Biochemist: The target is an mRNA interferase from Gammaproteobacteria: MAYKRGGIYLANFNPSKGTEAGKIRPCVVMQSDLLNEAGHPSTTVLPLTTQLIDDAAPLRYRINSRDNLKTDSDIMLDQTRTIDNQRIKGNILTSLSNAEIIEVEMLWQTVLGFD

The starting binder is a nanobody, numbered sequentially along its chain: QVQLQESGGGLVQAGGSLRLSCAASGSTSGIKIMGWYRQAPGKQRELVAAITSRGRLYYANSVKGRFTISRDNAANTVYLQMNSLKPEDTAVYYCNVQQKKTPIYLRRYWGQGTQVTVSS

Computed backbone of the complex, before any changes:
């Protein structure tokens, strides 16, 4: 069973130390489906937060609640994480549309310095 | 401040072509992304195509192979060549620019929009 690029899943970021964000929170998978479908044992994700900040591009990308994502959220593009697959829990909550994935990519590459 | 002037919209038969252009003026240094969004009645505004200052191209799946984005860096102008138009492409098309405002943050600017109507 493969996670899908652009899919939003719950993940367990516990335990945390100091000021690290712990909690079980949604995250969006940004790892290539080539790796996901090959069963790569870890997954690169961007966590979501309900602590919204308006006009915070490129650090934040807003997605509205939909499907099983119950609360408007920001994708935190400055919080890239690679996590063990065992931390990802349950079924997909929702998926980014193709247009949303492309916007996340544009902002994320800015955060990562590719521009 | 960036001002955006769009042109090129209109009415066209299915299978036809249109070319949109958008010229950015004012304080245009630090523009990182130029692009086109569209909004059909009752729908959310969605990204159609974008081009970064380094020339990286992004296209929505629904327009790949039919639309081509390009920019003239000297003129701060972005173009959208729209070929093989379908009734589903009917929307208001908005030019969008994202400009570096601080070392970290980008600011978005929007054009007024130009209507594209594709009749069957």
């Amino acid at each position: 069973m493969a996670y899908k690029r652009g899919g939003i899943y719950l993940a367990n970021f516990n335990p945390s130390k100091g000021t690290e964000a712990g909690k079980i929170r949604p995250c969006v998978v940004m790892q290539s489906d080539l790796l996901n479908e090959a069963g790569h044992p870890s997954t690169t994700v961007l966590p979501l937060t309900t602590q919204l900040i308006d006009d915070a591009a490129p650090l934040r990308y807003r997605i509205n609640s939909r499907d099983n994502l119950k609360t408007d959220s920001d994708i935190m593009l400055d919080q890239t994480r690679t996590i063990d697959n065992q931390r990802i829990k349950g079924n997909i909550l929702t998926s980014l549309s193709n247009a949303e994935i492309i916007e996340v990519e544009m902002l994320w590459q800015t955060v990562l310095g590719f521009d | 401040q960036v001002q955006l002037q769009e042109s090129g919209g209109g009415l066209v038969q299915a299978g036809g072509s249109l070319r949109l252009s958008c010229a950015a003026s004012g304080s245009t240094s630090g523009i990182k992304i130029m692009g086109w969004y569209r909004q059909a009645p009752g729908k959310q505004r969605e990204l159609v195509a974008a081009i970064t200052s380094r020339g990286r191209l992004y296209y929505a799946n629904s327009v790949k192979g039919r639309f081509t984005i390009s920019r003239d860096n000297a003129a701060n102008t972005v173009y959208l060549q729209m070929n093989s138009l379908k009734p589903e492409d009917t929307a208001v098309y908005y030019c969008n620019v994202q400009q570096k405002k601080t070392p970290i943050y980008l600011r978005r600017y929007w054009g007024q929009g130009t209507q594209v109507t594709v009749s069957s």

Where do they meet?

Structural biologist: On the target's helical stretch from Asn98 to Thr110, its tail ending in Asp115, and its loop from Asp55 to Leu59. The nanobody's CDR2 and framework lie against the helix, while CDR3 reaches the loop. Every structure and outcome here comes from computation, with no assay behind it. Each step is compared with the template, the best design so far.

Biochemist: M34A+L57E+I104V: good idea or bad idea for binding?

Structural biologist: Good idea; predicted affinity rises, and this becomes the template. Binder positions 34 and 57 make no stable contact before or after. In CDR3, the smaller Val104 rests on the target's Leu59 just as isoleucine does, so the contacts don't explain the gain.

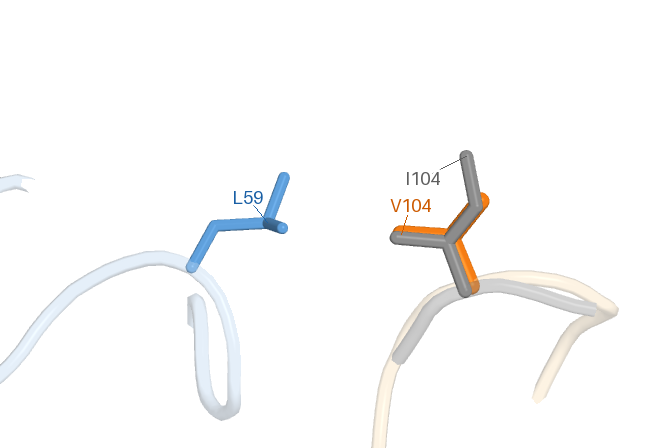
I104V beside the target's Leu59, with the old side chain gray, the new one orange and target residues blue. The close-ups each come from a single predicted structure, whose polar contacts are dashed; the description keeps to bonds found in a majority of the models.

Biochemist: Suppose S53G+Y58L were present. Would the nanobody bind more poorly?

Structural biologist: Yes, far more poorly by prediction, with no reliable docking. In the template's CDR2, Ser53 only grazes the target's Asp115, but Tyr58 covers the target's Ile102 and Met106. Leucine may be too small to replace that ring, though glycine could also loosen the loop.

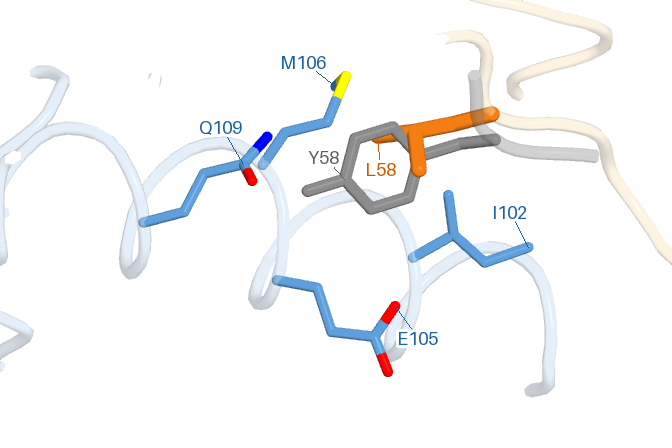
Y58L with the target's Ile102, Glu105, Met106 and Gln109.

Biochemist: How does R54T+Y105R compare with the template?

Structural biologist: It probably underperforms. In CDR2, Thr54 still touches the target's Asp115 but lacks arginine's hydrogen bond to the target's Phe114 backbone. In CDR3, Arg105 gains a hydrogen bond to the target's Asp55 backbone, yet both it and Val104 lose the target's Leu59. One polar contact may not repay those losses.

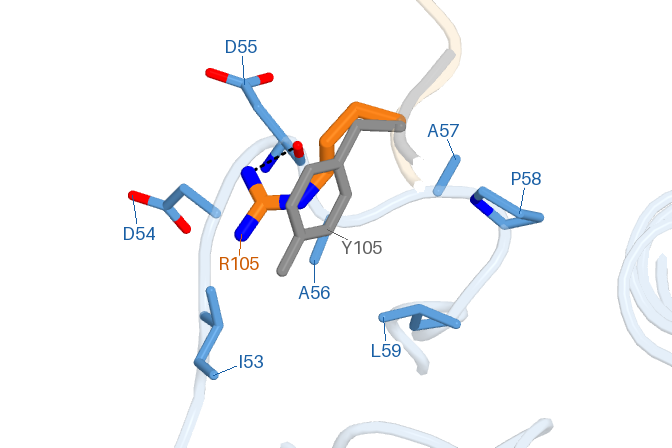
Y105R against the target's loop around Asp55, Ala56 and Leu59.

Biochemist: Is S53R+R54F+L106F likely to gain or lose affinity?

Structural biologist: Likely to lose a great deal; the model cannot place it with confidence. Phenylalanine at binder position 54 has no side-chain donor for the target's backbone. The template's Leu106, in CDR3, pairs backbone to backbone with the target's Ala57 and nestles against its Pro58, a fit a ring might disturb.

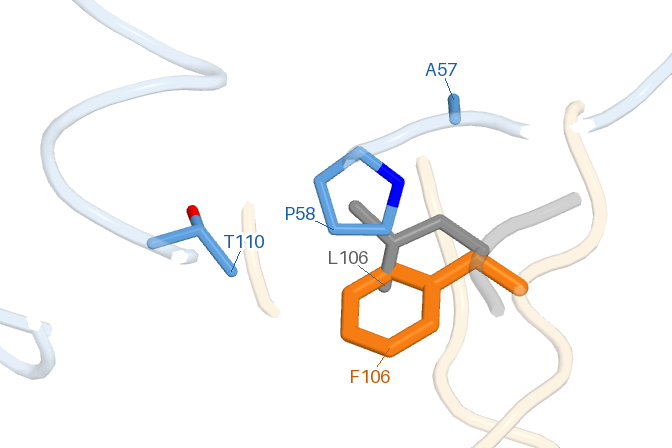
L106F overlaid on the template's pose, near the target's Ala57, Pro58 and Thr110.

Biochemist: Would R54F+Y58W+L106Y be a good idea?

Structural biologist: A very bad one; predicted binding drops sharply and no convincing complex forms. The substitutions remove the binder's Arg54 hydrogen bond and enlarge two side chains that already fit against the target's helix and loop. Crowding is plausible, but I can't separate the three.

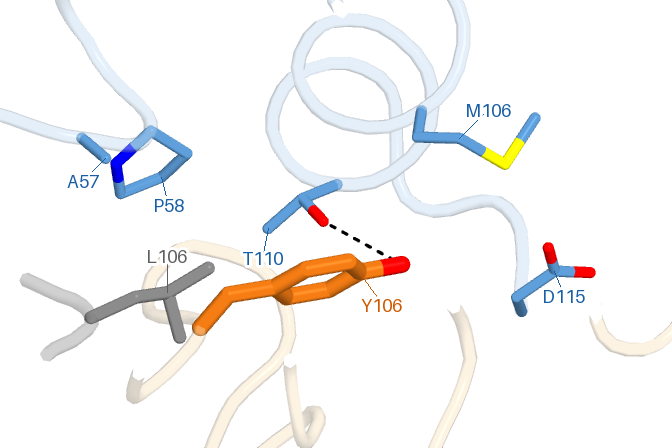
L106Y with the target's Ala57, Pro58 and Thr110.

Biochemist: With Y58R+Y105I+L106A, would it be a poorer binder?

Structural biologist: Yes, much poorer in the prediction, again without a trustworthy pose. Binder Arg58 would put a charge on the target's nonpolar Ile102 and Met106. The smaller CDR3 side chains would offer less surface to the target's Ala56, Pro58 and Leu59, so both patches may suffer.

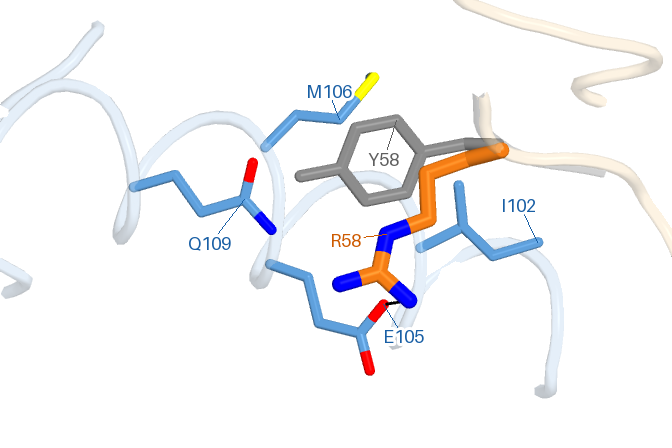
Y58R with the target's Ile102, Glu105, Met106 and Gln109.

Biochemist: How does Q98M+K100R measure up?

Structural biologist: It probably outperforms the template, and replaces it. In CDR3, Gln98 only skims the target's Ala57, Glu103 and Leu107, whereas Met98 settles onto that leucine, a natural partner for a flexible nonpolar chain. Binder Arg100 just reaches the target's Thr110, where lysine has no lasting contact. Either may contribute.

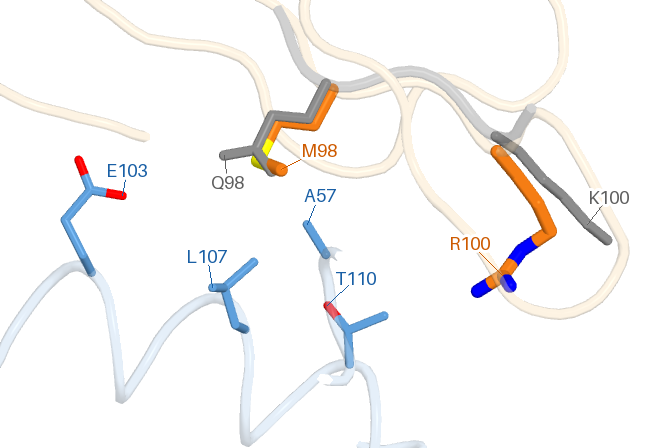
Q98M and K100R with the target's Ala57, Glu103, Leu107 and Thr110.

Biochemist: Should K32N+K101S gain or lose affinity?

Structural biologist: It is likely to gain, and both substitutions carry forward. In CDR1, Lys32 merely brushes the target's Asp115, while Asn32 hydrogen-bonds to it and to the target's Thr110. Binder Ser101, like the lysine, makes no stable contact. The binder's Arg100 now forms a salt bridge with Asp115, and its Arg54 leans on the target's Phe114. A better-held tail seems to outweigh a lost hydrogen bond from binder Asn61 to target Asn98.

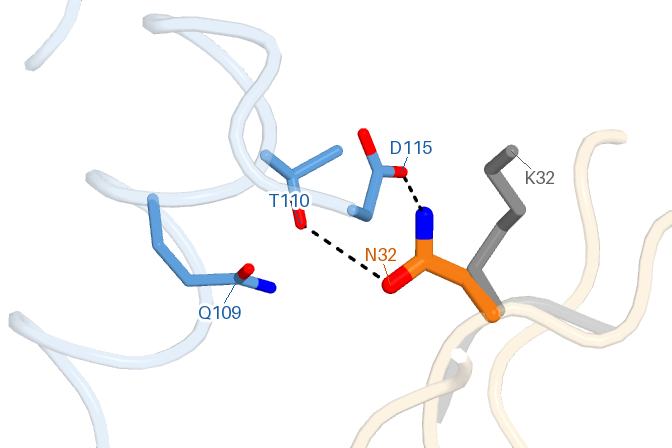
K32N with the target's Gln109, Thr110 and Asp115.

Biochemist: Y59Q+Y105W+L106Y: good or bad for binding?

Structural biologist: Bad; predicted binding falls steeply. Binder position 59, in CDR2, is marginal either way, and the larger Trp105 and Tyr106 keep most of the CDR3 contacts with the target's loop. Although the binder's Asn61 regains its hydrogen bond, its Arg100 loses the salt bridge and its Arg54 stops leaning on the target's Phe114. The added bulk may shift the nanobody away from the tail.

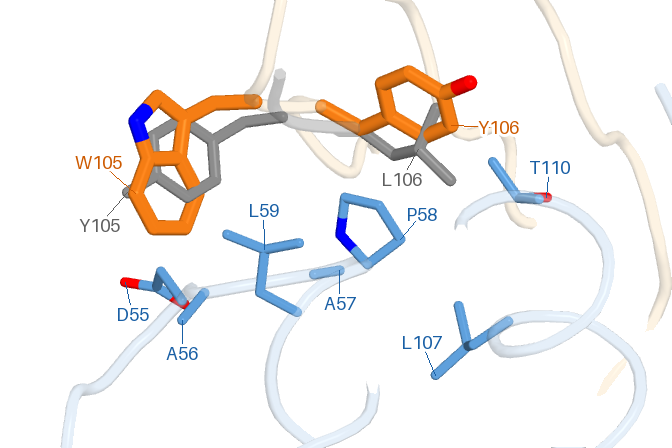
L106Y and Y105W with the target's Asp55 to Leu59, Leu107 and Thr110.

Biochemist: Suppose it carried I33F+Y105F. Would binding be weaker?

Structural biologist: Yes, far weaker by prediction. Phe33 in CDR1 still meets the target's Met106, and Phe105 in CDR3 still meets the target's Ala56 and Leu59. Three other binder residues lose packing, including Val104 on Leu59. The ring at 33 or the missing hydroxyl at 105 may alter the seating, but the contacts hardly explain so large a drop.

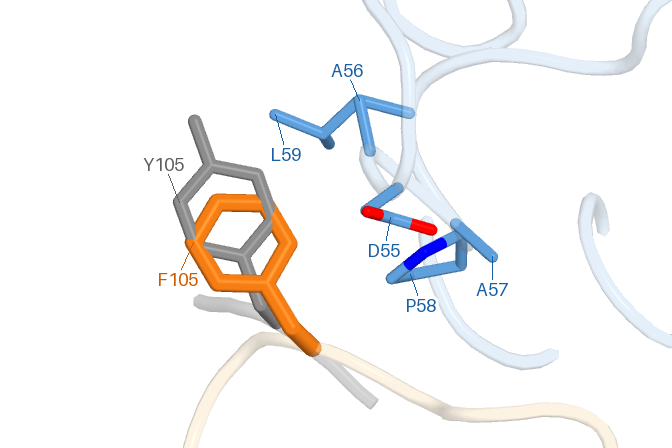
Y105F against the target's loop from Asp55 to Leu59.

Biochemist: Where does S53G+R56Y+Y105R stand against the template?

Structural biologist: Probably far below it, with no dependable pose. The binder's Ser53 and Arg56 only graze the target's Asp115 and Glu105, respectively. Its Tyr105 covers the target's Ala56 and Leu59, and swapping that ring for a charged chain may again cost nonpolar contact.

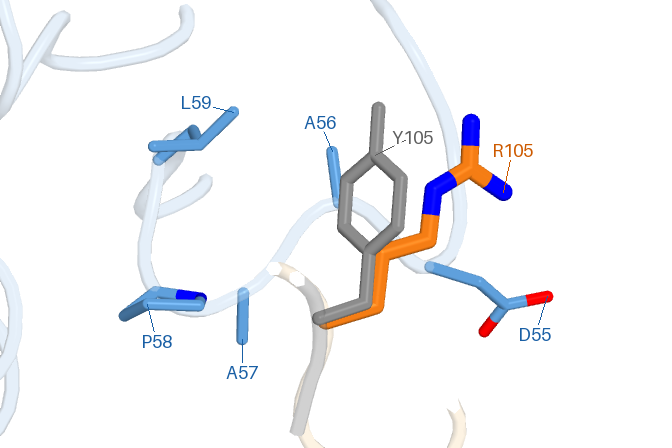
Y105R with the target's Ala56, Leu59 and neighboring loop residues.

Biochemist: Is Y105F+L106P likely to gain affinity or lose it?

Structural biologist: Likely to lose heavily, and the docking becomes uncertain. Proline has no backbone NH and restricts the chain's shape, so at binder position 106 it could disrupt the pairing with the target's Ala57. The phenylalanine's share is unknown.

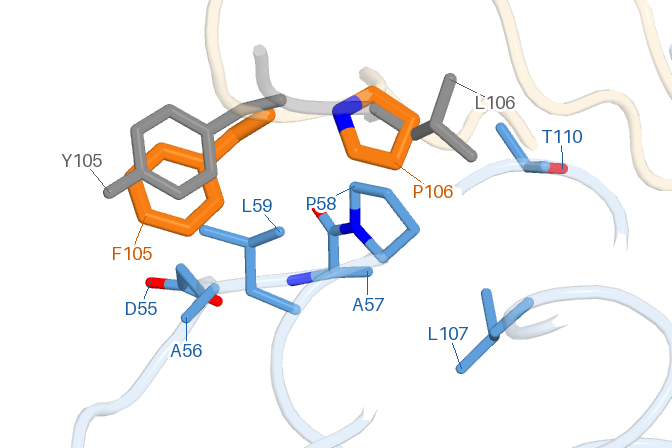
Y105F and L106P overlaid on the template's pose, beside the target's Asp55 to Leu59.

Biochemist: Is R100A+Y105M+R108N a good idea or a bad one?

Structural biologist: Bad; modelled binding collapses, leaving no credible complex. The template's Arg100 and Arg108, both in CDR3, form salt bridges with the target's Asp115 and Glu103, respectively. Neutral replacements cannot, and Met105 also removes the binder's ring from the target's loop. Any of these could matter.

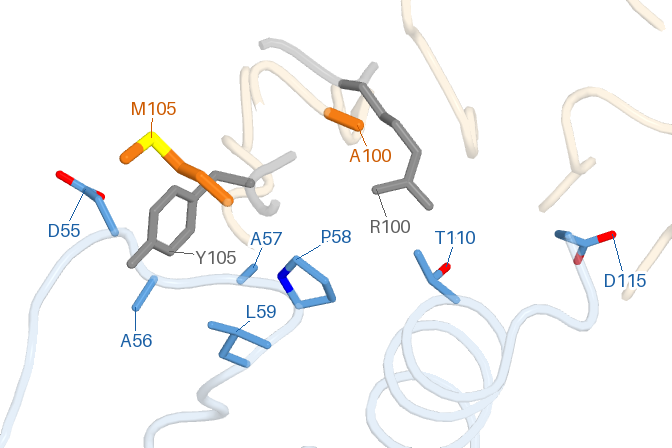
Y105M and R100A with the target's Ala56, Leu59, Thr110 and Asp115.

Biochemist: Would S53R+Y59L+Y105R make it a poorer binder?

Structural biologist: Yes, a far poorer one is predicted. Binder positions 53 and 59 lose their faint contacts. Its Arg105 again hydrogen-bonds to the target's Asp55 backbone, and again both it and Val104 let go of the target's Leu59. That recurrence suggests the tyrosine helps seat its neighbor too.

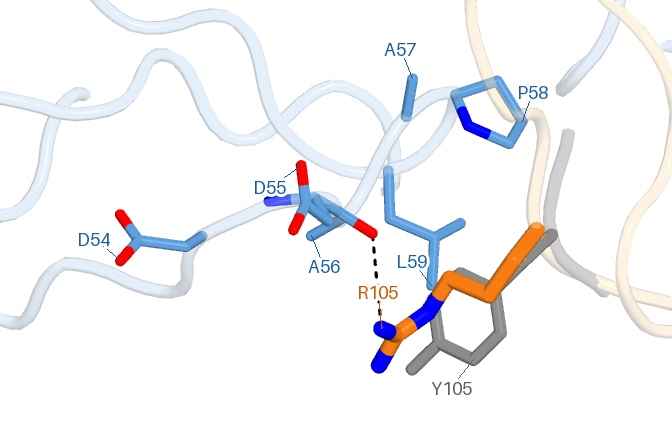
Y105R with the target's loop from Asp54 to Leu59.

Biochemist: How does Y58F+Y105I+L106M fare against the template?

Structural biologist: It probably underperforms by a wide margin. Binder Phe58 keeps tyrosine's helix contacts and adds the target's Gln109, while Ile105 and Met106 in CDR3 keep most loop contacts. Elsewhere a few contacts appear, but the binder's Ala50 leaves the target's Met106, and its Asn32 and Arg54 lose some packing on the tail. Similar chemistry apparently doesn't guarantee the same fit.

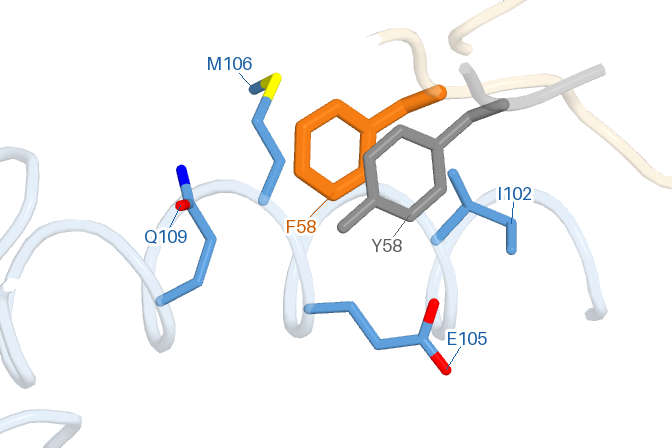
Y58F with the target's Ile102, Glu105, Met106 and Gln109.

Biochemist: Would you expect T28S+R100K+V104I to gain or lose affinity?

Structural biologist: It is likely to lose. Binder position 28, in CDR1, stays clear of the target, and Ile104 touches the target's Leu59 as valine does. Binder Lys100 keeps arginine's charge but misses the target's Asp115 here; arginine's longer, forked end may hold that carboxylate more readily.

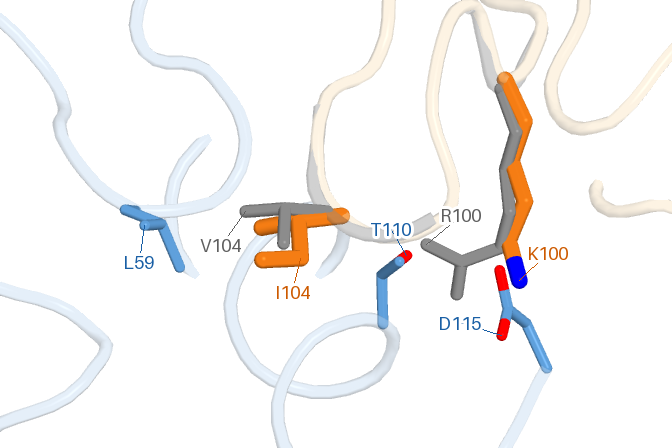
V104I and R100K with the target's Leu59, Thr110 and Asp115.

Biochemist: T28S+S29E+Q99Y: good idea or bad?

Structural biologist: Good; predicted affinity rises, making this the template. None of these CDR1 and CDR3 positions holds a steady contact, old or new. However, the binder's Arg56 gains a salt bridge with the target's Glu105, and its Leu47 and Thr52 pack against the target's Ala99 and Gln109, while its Asn32 loses some packing. The effect looks indirect, perhaps through loop shape.

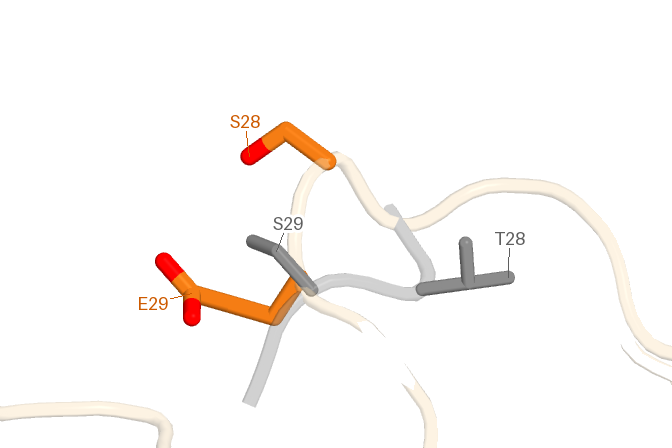
T28S and S29E, with the old binder overlaid on the new pose and no target residue near enough to draw.

Biochemist: If R54Y+Y105I were present, would binding be poorer?

Structural biologist: Yes, predicted binding is poorer. Binder Tyr54 stays against the target's Phe114 but gives up the backbone hydrogen bond and the target's Asp115. Binder Ile105 keeps the target's Ala56 but falls short of its Leu59. Both replacements seem to do only part of the original job.

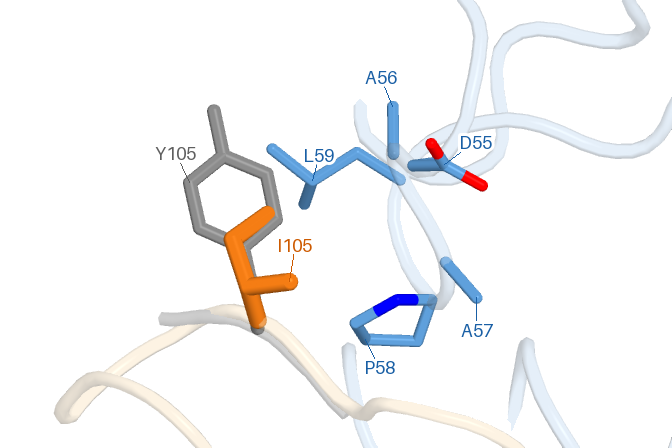
Y105I against the target's loop from Asp55 to Leu59.

Biochemist: How does R100K+V104I compare with the template?

Structural biologist: It probably falls far short. This time binder Lys100 keeps the salt bridge to the target's Asp115, and Ile104 still meets the target's Leu59. Instead, the binder's Arg56 and Tyr58 lose their polar bonds to the target's Glu105. A missing bridge at 100 therefore can't explain both losses with this pair, and neither substitution is tested alone.

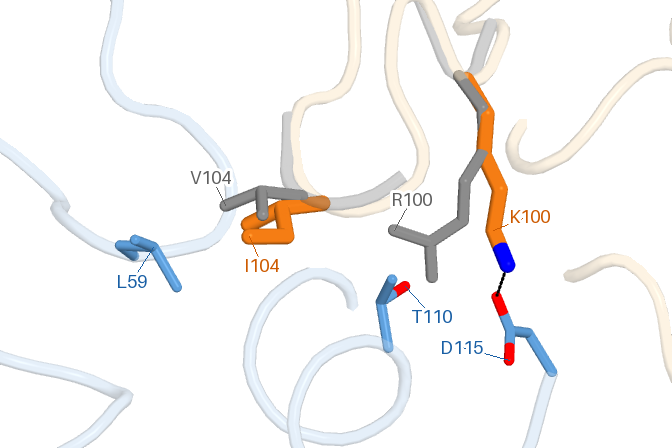
V104I and R100K beside the target's Leu59, Thr110 and Asp115.

Biochemist: Which design comes out best overall?

Structural biologist: The one combining M34A+L57E+I104V, Q98M+K100R, K32N+K101S and T28S+S29E+Q99Y. Its modelled interface is confident, and it is predicted to bind far better than the start. Its sequence is: QVQLQESGGGLVQAGGSLRLSCAASGSSEGINIAGWYRQAPGKQRELVAAITSRGREYYANSVKGRFTISRDNAANTVYLQMNSLKPEDTAVYYCNVMYRSTPVYLRRYWGQGTQVTVSS

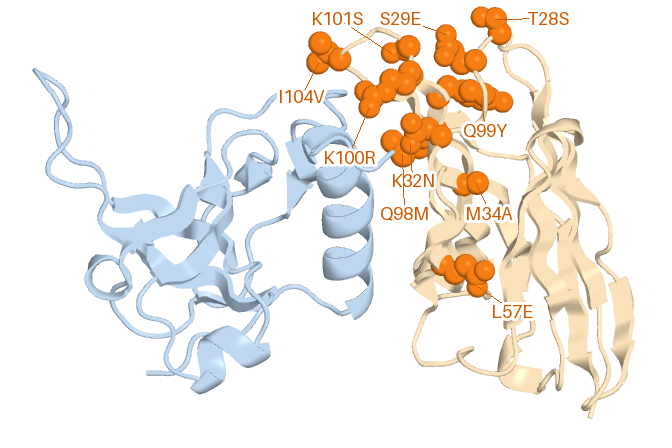
The final complex, with the target pale blue, the binder pale orange and side chains that differ from the start as orange spheres.

Biochemist: So what does this target want from a binder?

Structural biologist: On the helix, the predictions favor nonpolar cover bordered by complementary polar groups. The binder's Ile33, Leu47, Ala50, Tyr58 and Met98 cover the target's Ile102, Met106 and Leu107. Its Arg56 and Tyr58 engage the target's Glu105, and its Arg108 and Tyr37 engage the target's Glu103.

At the target's tail, they favor hydrogen-bond donors and positive charge: binder Asn32 and Arg100 for Asp115, and binder Arg54 for the Phe114 backbone. At the target's loop, they favor binder Val104 and Tyr105 over Leu59, with binder Leu106 resting on Pro58 and pairing with the Ala57 backbone.

They disfavor removing those arginines, adding bulk at binder position 33, or replacing its Tyr58, Tyr105 or Leu106, even with close relatives. Since the substitutions always come in groups, these are patterns rather than verdicts on single residues. The predicted gains come from changing peripheral or lightly engaged positions while keeping that core intact.